# Antibody mutations against a Natronoarchaeum protein

The target is a halobacterial output domain-containing protein from Natronoarchaeum.

Target sequence: MSSTALSDESARTVAEKVVDAISDAEGEAATELTPPLYDAIDPEALDAVTESMNSEGTIAFEYCGHEVRVDGDGEISIDG

Starting antibody Fv, numbered sequentially along each chain: VH: EVQLVQSGAEVKKPGESLKISCKGSGYTFTNYLIGWVRQMPGKGLEWMGIILIDDDITRYSPSFQGQVTISADKSISTAYLQWSSLKASDTAMYYCARINVFSMGFEFWGQGTLVTVSS VL: DIQMTQSPSSLSASVGDRVTITCRASQSYGYRLNWYQQKPGKAPKLLIYAASSLQSGVPSRFSGSGSGTDFTLTISSLQPEDFATYYCQQSSFSSGTFGQGTKVEVK

Structure prediction before any mutation:
Amino acid sequence: MSSTALSDESARTVAEKVVDAISDAEGEAATELTPPLYDAIDPEALDAVTESMNSEGTIAFEYCGHEVRVDGDGEISIDG
Amino acid sequence: EVQLVQSGAEVKKPGESLKISCKGSGYTFTNYLIGWVRQMPGKGLEWMGIILIDDDITRYSPSFQGQVTISADKSISTAYLQWSSLKASDTAMYYCARINVFSMGFEFWGQGTLVTVSS
Amino acid sequence: DIQMTQSPSSLSASVGDRVTITCRASQSYGYRLNWYQQKPGKAPKLLIYAASSLQSGVPSRFSGSGSGTDFTLTISSLQPEDFATYYCQQSSFSSGTFGQGTKVEVK
């Protein structure tokens, strides 16, 4: 267990975590994803929603054919 | 499959209260945002507000702040839009929709609830 | 508050025509703009998200472009089922303003 939402002032943003998780699931570098995350979304909107949630809350969406879930601690699960 | 089923059409008089519903199925209801949209007869779409179901957090368009209440009952996978005192100008079609937080796009829509408010 | 202005308010077109609808936002929001199609008596349907990304199940004759304040929806070759009203929307957690709509009618 390497990081939590509580330590994210020096850690990756939720958007960066989502990109990394999808990159791992696809087996492709983040710059090779189609559509590229940073061309298709404002990562600040995703971060704002997750910062509004209680620590036990969960939000989900679809991206690159995957179901992405983000909890209030900023933990990501894919196709769960 | 994902479905949003709204409550039936309503005919009301000014001053009456009303609560209309939007029931989600085919997905984990608490994991998504629900938004409400008004369409007055012959007019365009108006964003009313949204609810983050799991945390019961709402955001309203300034035009609708204080005019309606958005709420949800997680135990029955249902979101609500509510008026304490209807006006004739509330006559419209009301849609709920599930929102993809990635794009903030309204991906899945209910069939609409027609509300008619007349003397 | 955000204002979204579509042009034109209506247009007449024939099957096979290239149709272009524009949307102007009062403030720059990068690529955060969605396009919807609505047919009479039906709920709207999402076509384009994030300015240019095609929603699943939407025909490739629909495309979106633009950024900042000026956005365009293009139908490369209009089909009979494309006669409808089209709306743009600026989307965020705190605001989701729709344009006033553009009605595409049979010529």

All structures and binding effects here are model predictions, so experiments might show something different.

## The VH loops and neighboring VL contacts

What follows from R to T at VH position 59, V to K at VH position 101 and A to L at VL position 50? VH V101 rests against target L46, V49, I59 and F61, while VH R59 and VL A50 graze target S52 and A40, respectively.

The combination is predicted to be strongly deleterious, so the starting design remains the baseline. No reliable pose emerges, plausibly because burying a charged lysine among hydrophobic residues is costly.

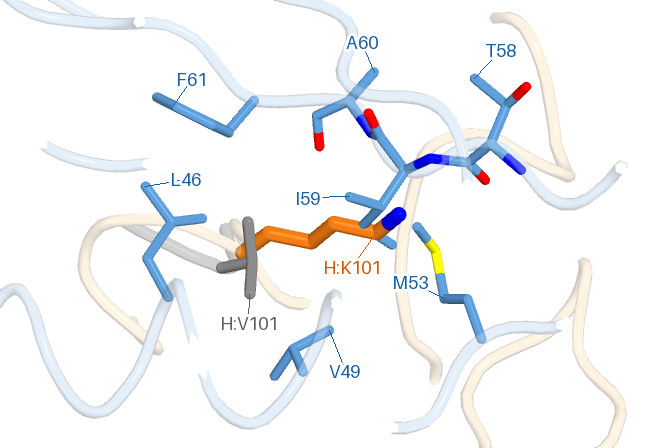
V (gray) to K (orange) at VH position 101, overlaid on the earlier pose, with target residues including L46, V49, I59 and F61 in blue. Here and below, any dashes link polar atoms that lie close in one sampled model; the description keeps to bonds found in a majority of the models.

How does a design fare with S to R at VH position 103, Y to N at VL position 31 and F to L at VL position 93? The serine has no steady partner, the tyrosine brushes target D39, and the phenylalanine meets target V49.

These mutations are predicted to be deleterious and are dropped. The pose is too uncertain for contacts to explain why.

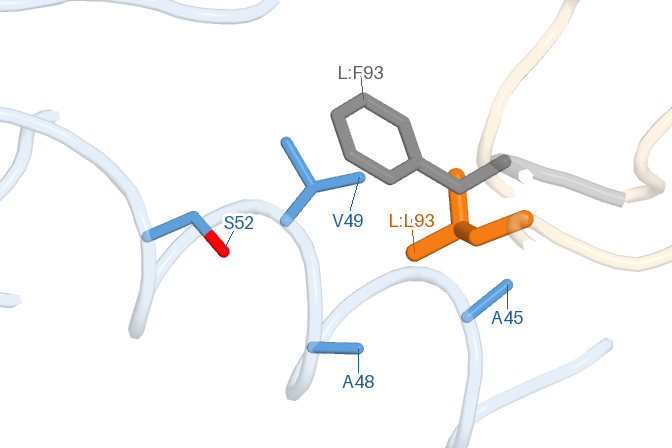
F to L at VL position 93, with target A45, A48, V49 and S52.

What if F to L at VL position 93, beside target V49, accompanies N to L at VH position 31 and E to D at VH position 107? VH N31 touches target T58 and shares a backbone hydrogen bond with target A60. VH E107 makes no lasting contact.

The predicted effect is deleterious, and the baseline stands. Again no dependable pose forms. VL L93 is common to both designs, but neither isolates it.

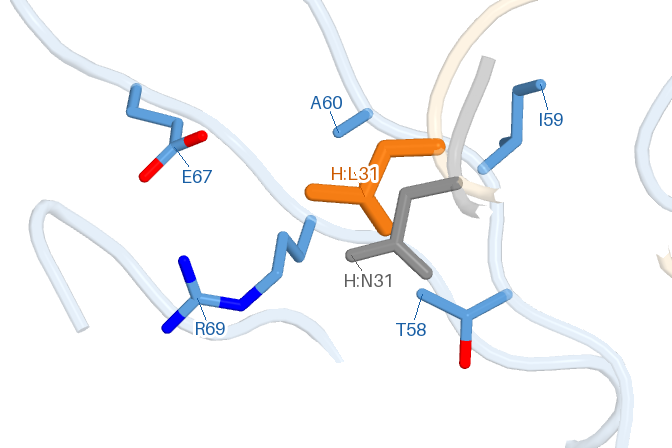
N to L at VH position 31, overlaid on the earlier pose, with target T58, A60 and R69.

What comes of F to L at VH position 102, S to I at VH position 103 and Y to K at VL position 31? VH F102 sits among target L37, A40, I41, F61 and Y63. The serine lacks a partner, and the tyrosine grazes target D39.

Predicted to be beneficial, all three mutations enter the baseline. VH L102 keeps target I41, F61 and Y63 and adds a backbone hydrogen bond with target D42. The other two new residues only skim the surface, while VH R98 gains a salt bridge to target E62. Leucine may fit this hydrophobic patch more easily than a rigid ring.

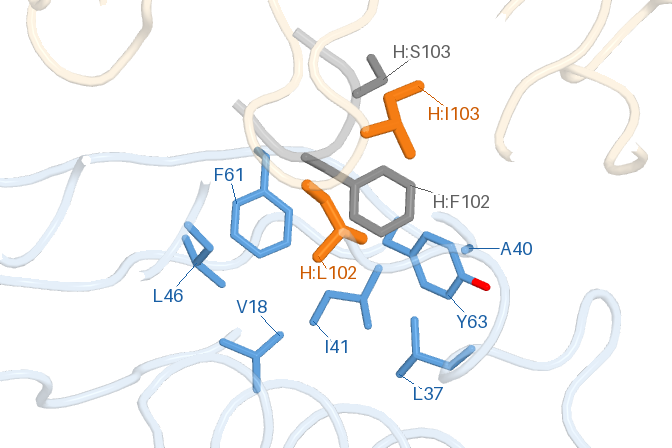
F to L at VH position 102 and S to I at VH position 103, with target A40, I41, F61 and Y63.

## Along the target strand from T58 to Y63

What is the effect of N to F at VH position 31, L to F at VH position 52 and S to T at VL position 53? The asparagine contacts target T58 and A60, the leucine target I59, and the serine target P35.

This set is predicted to be beneficial and is carried forward. VH F31 retains the backbone bond and lies against target T58, A60 and R69. VH F52 reaches target V49, M53, T58 and I59, and VL T53 stays on target P35. The two rings probably help by covering more surface.

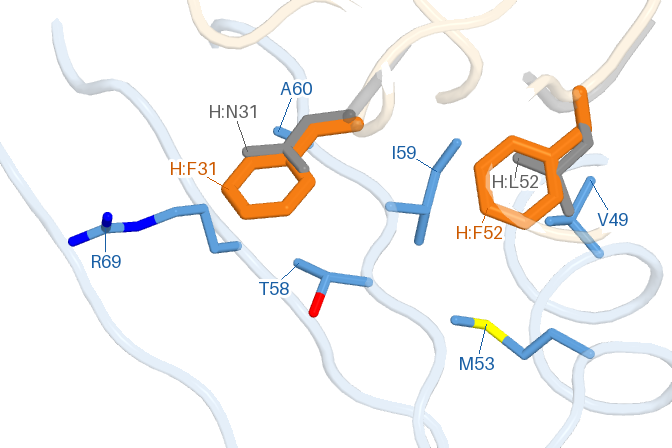
N to F at VH position 31 and L to F at VH position 52, with target V49, M53, T58 and R69.

How do N to Y at VH position 100, L to I at VH position 102 and A to S at VL position 50 compare with this baseline? The asparagine hydrogen-bonds to the target E62 backbone, the leucine contacts target L37, I41, P43, L46, F61 and Y63, and the alanine brushes target A40 and I41.

Together they are predicted to be strongly deleterious, and none is kept. VH Y100 preserves the bond and meets target F61, and VL S50 bonds to the target A40 backbone. However, VH I102 loses target P43 and Y63, and VH V101 loses target A45, suggesting a less well seated CDR-H3.

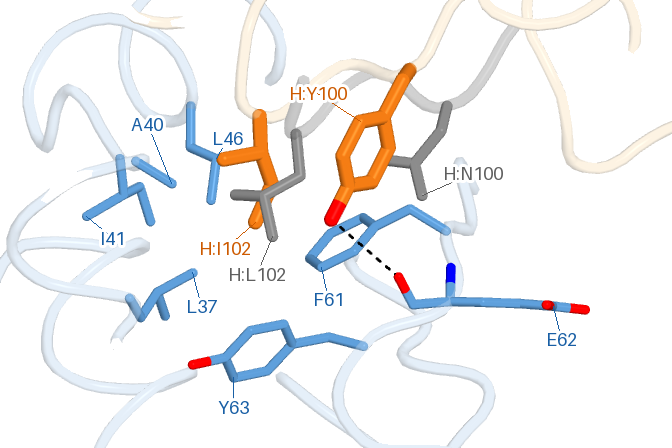
L to I at VH position 102 and N to Y at VH position 100, with target I41, F61, E62 and Y63.

What happens when VH takes F to L at position 31, R to F at position 98 and N to Y at position 100? The phenylalanine covers target T58, A60 and R69. The arginine now only grazes target E62, whose backbone bonds to the asparagine.

The prediction is strongly deleterious, with no trustworthy pose, so the baseline holds. Two added rings may crowd a polar spot beside target E62.

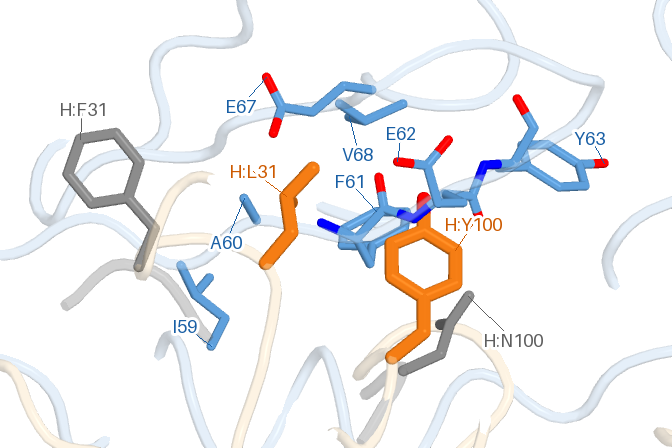
F to L at VH position 31 and N to Y at VH position 100, overlaid on the earlier pose, with target A60, F61 and E62.

What about Y to V at position 32, L to I at position 33 and V to I at position 101, all in VH? The tyrosine touches target A60 and hydrogen-bonds to target E67, the leucine meets target I59, and the valine nestles among target A45, L46, V49, I59 and F61.

These mutations are predicted to be strongly deleterious and are discarded. The pose is unresolved, though losing the tyrosine or overfilling the valine's pocket could contribute.

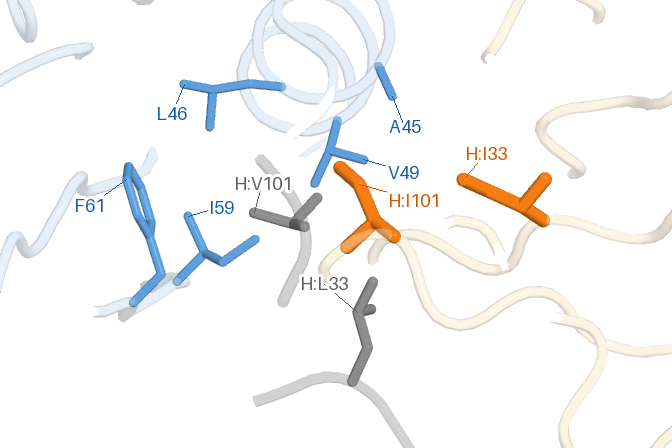
V to I at VH position 101 and L to I at VH position 33, with target L46, V49, I59 and F61.

## The target helices and adjoining loops

What results from F to H at VH position 52, L to I at VH position 102 and F to L at VL position 93? VH F52 covers target V49, M53, T58 and I59, VH L102 occupies the patch around target I41 and F61, and VL F93 touches target A45, A48 and V49.

The change is predicted to be neutral, and the baseline is retained. VH H52 keeps most of the packing and hydrogen-bonds to the target T58 backbone. VH I102 holds target I41, L46, F61 and Y63, and VL L93 keeps the same partners. Both aliphatic replacements therefore seem tolerable in this company.

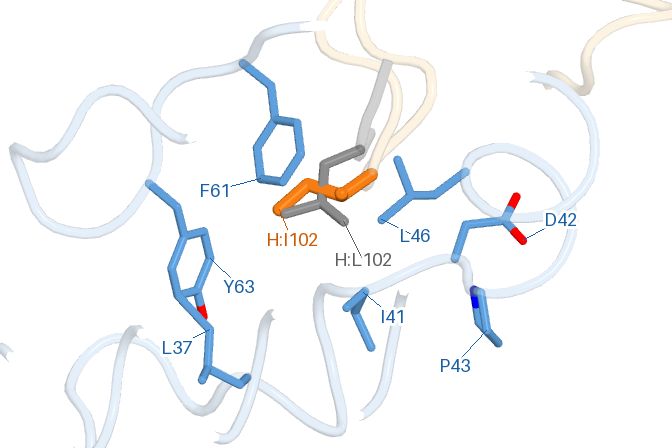
L to I at VH position 102, with target I41, D42, L46, F61 and Y63.

How does the interface respond to F to Y at VH position 31, K to N at VL position 31 and T to S at VL position 53? The phenylalanine lies on target T58, A60 and R69, the lysine on target A40, and the threonine on target P35.

A deleterious effect is predicted, so nothing carries over. VH Y31 preserves the ring's contacts, but VL N31 and VL S53 merely brush target D39 and P35. Thinner VL packing may be responsible.

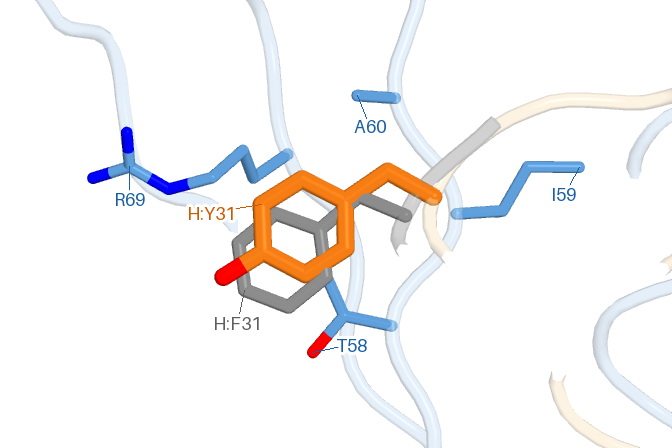
F to Y at VH position 31, with target T58, I59, A60 and R69.

What does L to F at VH position 102 do alongside S to P at VL position 92? The leucine contacts target L37, I41, P43, L46, F61 and Y63, and the serine grazes target E44.

The pair is predicted to be strongly deleterious and is set aside. VH F102 reaches only target I41, L46 and F61, while VH V101 loses target A45 and L46. The ring may displace its neighbor, or the proline, which has no steady contact, may distort CDR-L3.

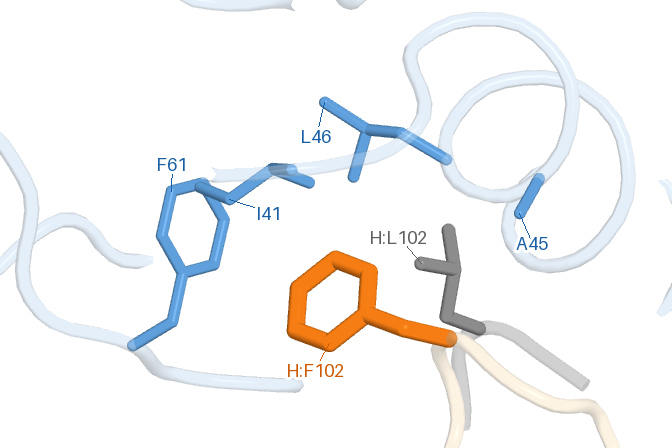
L to F at VH position 102, with the old binder overlaid on the new pose beside target I41, L46 and F61.

Where do F to Y at VH position 31, N to L at VH position 100 and Y to Q at VL position 49 lead? VH F31 covers target T58, A60 and R69, VH N100 bonds to the target E62 backbone, and framework residue VL Y49 touches target P35.

They are predicted to be strongly deleterious, leaving the baseline unchanged. VH Y31 keeps the same partners, but VL Q49 loses contact. VH L100 meets target F61, yet its side chain cannot hydrogen-bond, which may leave the target backbone unsatisfied.

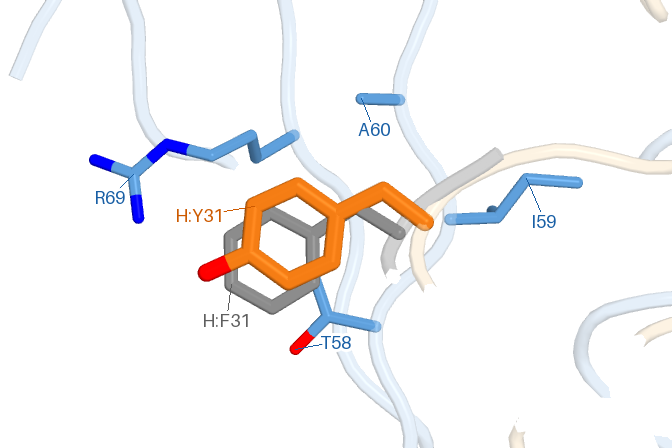
F to Y at VH position 31, beside target T58, A60 and R69.

What should we expect from D to N at VH position 55 and K to Y at VL position 31? The aspartate touches target M53 and hydrogen-bonds to target N54, while the lysine rests on target A40.

This pair is predicted to be beneficial and joins the baseline. VH N55 bonds to the side chain and backbone of target S52. The restored VL Y31 now spreads over target P35, P36, D39 and A40, sharing a backbone bond with that aspartate. Aromatic rings stack well on prolines, which may help, as may removing a negative charge near an acidic target.

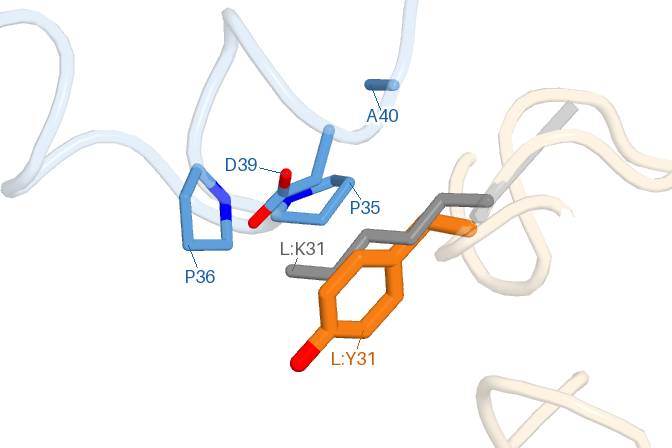
K to Y at VL position 31, with the old binder overlaid on the new pose beside target P35, P36, D39 and A40.

## CDR-H2 and CDR-L1

How does a design perform with F to L at VH position 52, D to S at VH position 56 and Y to N at VL position 31? The phenylalanine contacts target V49, M53 and I59, the aspartate has no stable partner, and the tyrosine covers target P35, P36, D39 and A40.

The result is predicted to be strongly deleterious, and the baseline stays. VH L52 loses target I59, VH S56 remains unengaged, and VL N31 only grazes target D39. Removing both rings likely sacrifices useful packing.

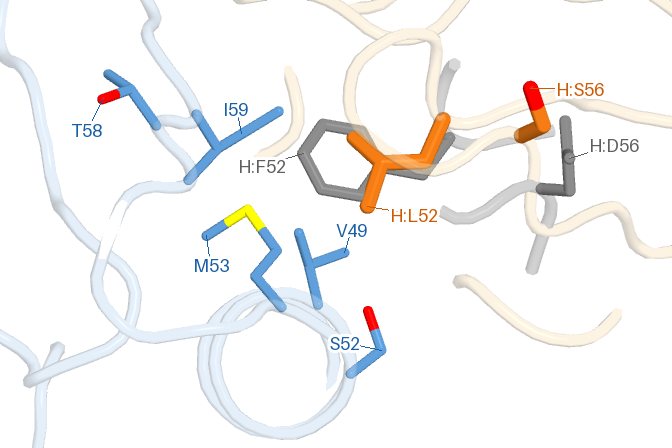
F to L at VH position 52 and D to S at VH position 56, with target V49, M53 and I59.

What of D to S at VH position 54 and G to T at VL position 30, where the old residues lightly touch target G57 and D39, respectively?

Predicted to be strongly deleterious, the pair is dropped. VH S54 skims target G57 and T58, VL T30 makes no steady contact, and VL Y31 loses target P35 and P36. Glycine may permit a loop shape that positions the tyrosine.

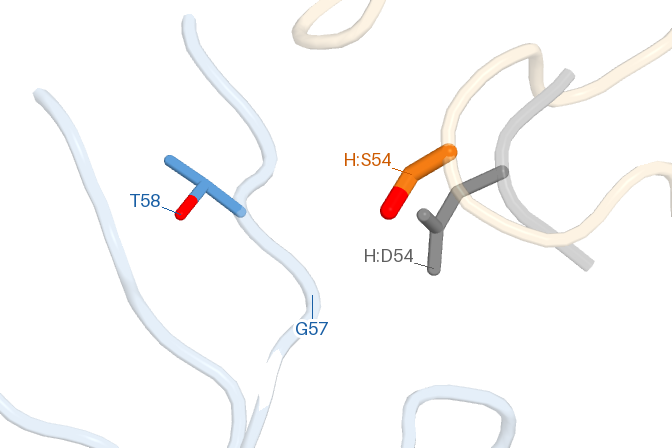
D to S at VH position 54, with target G57 and T58.

What happens with Y to Q at position 32, N to I at position 55 and L to I at position 102, all in VH? The tyrosine touches target A60, the asparagine bonds to target S52, and the leucine contacts target I41, D42, F61 and Y63.

This combination is predicted to be strongly deleterious and is not kept. The pose shifts: VH Q32 disengages, VH I55 meets target E51 and S52 without hydrogen bonds, and VH I102 moves to target I59 and F61. VH F31 leaves target T58 and A60, suggesting that alignment with the strand is lost.

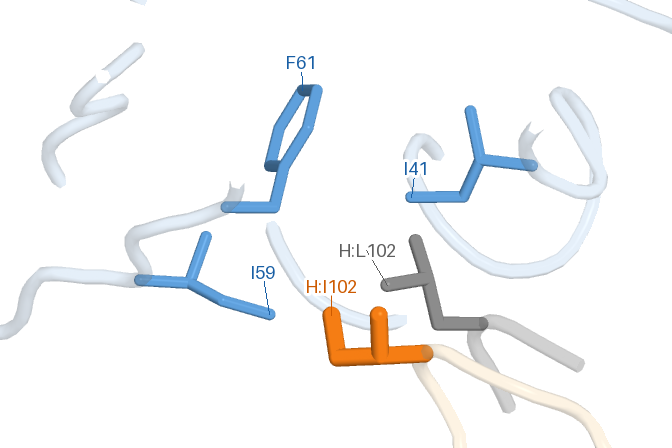
L to I at VH position 102, with the old binder overlaid on the new pose beside target I41, I59 and F61.

## The whole interface

The best design carries VH F31, F52, N55, L102 and I103, plus VL T53. Together these mutations are predicted to be strongly beneficial relative to the start, with a confidently modelled interface.

Final sequence: VH: EVQLVQSGAEVKKPGESLKISCKGSGYTFTFYLIGWVRQMPGKGLEWMGIIFIDNDITRYSPSFQGQVTISADKSISTAYLQWSSLKASDTAMYYCARINVLIMGFEFWGQGTLVTVSS VL: DIQMTQSPSSLSASVGDRVTITCRASQSYGYRLNWYQQKPGKAPKLLIYAASTLQSGVPSRFSGSGSGTDFTLTISSLQPEDFATYYCQQSSFSSGTFGQGTKVEVK

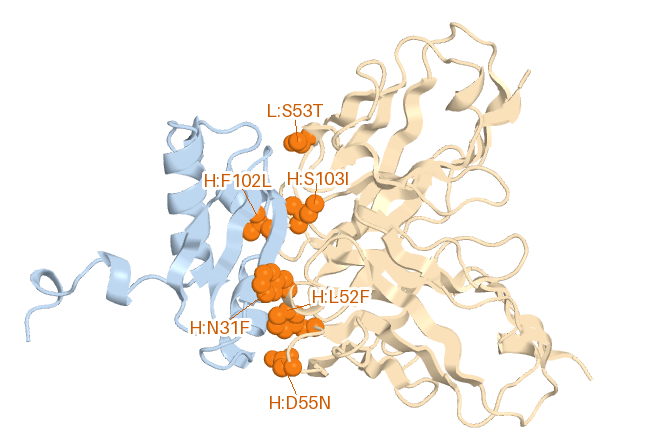
The final complex, with the target pale blue, the binder pale orange and side chains that differ from the start as orange spheres.

The predictions favor compact hydrophobic residues, VH V101 and L102, against the patch formed by target I41, L46, I59, F61 and Y63. Around them they favor rings: VH F31 on the target strand, VH F52 near target M53, and VL Y31 over target P35 and P36. Polar anchors complete the interface, with VH N100 bonding to the target E62 backbone, VH N55 to target S52, and VL R32 forming a salt bridge with target D42.

The predictions disfavor designs with charge or extra bulk at VH position 101, large replacements for VH N100, loss of VH Y32 or VL G30, or asparagine at VL position 31. Because the mutations come in groups, each of these preferences remains an inference.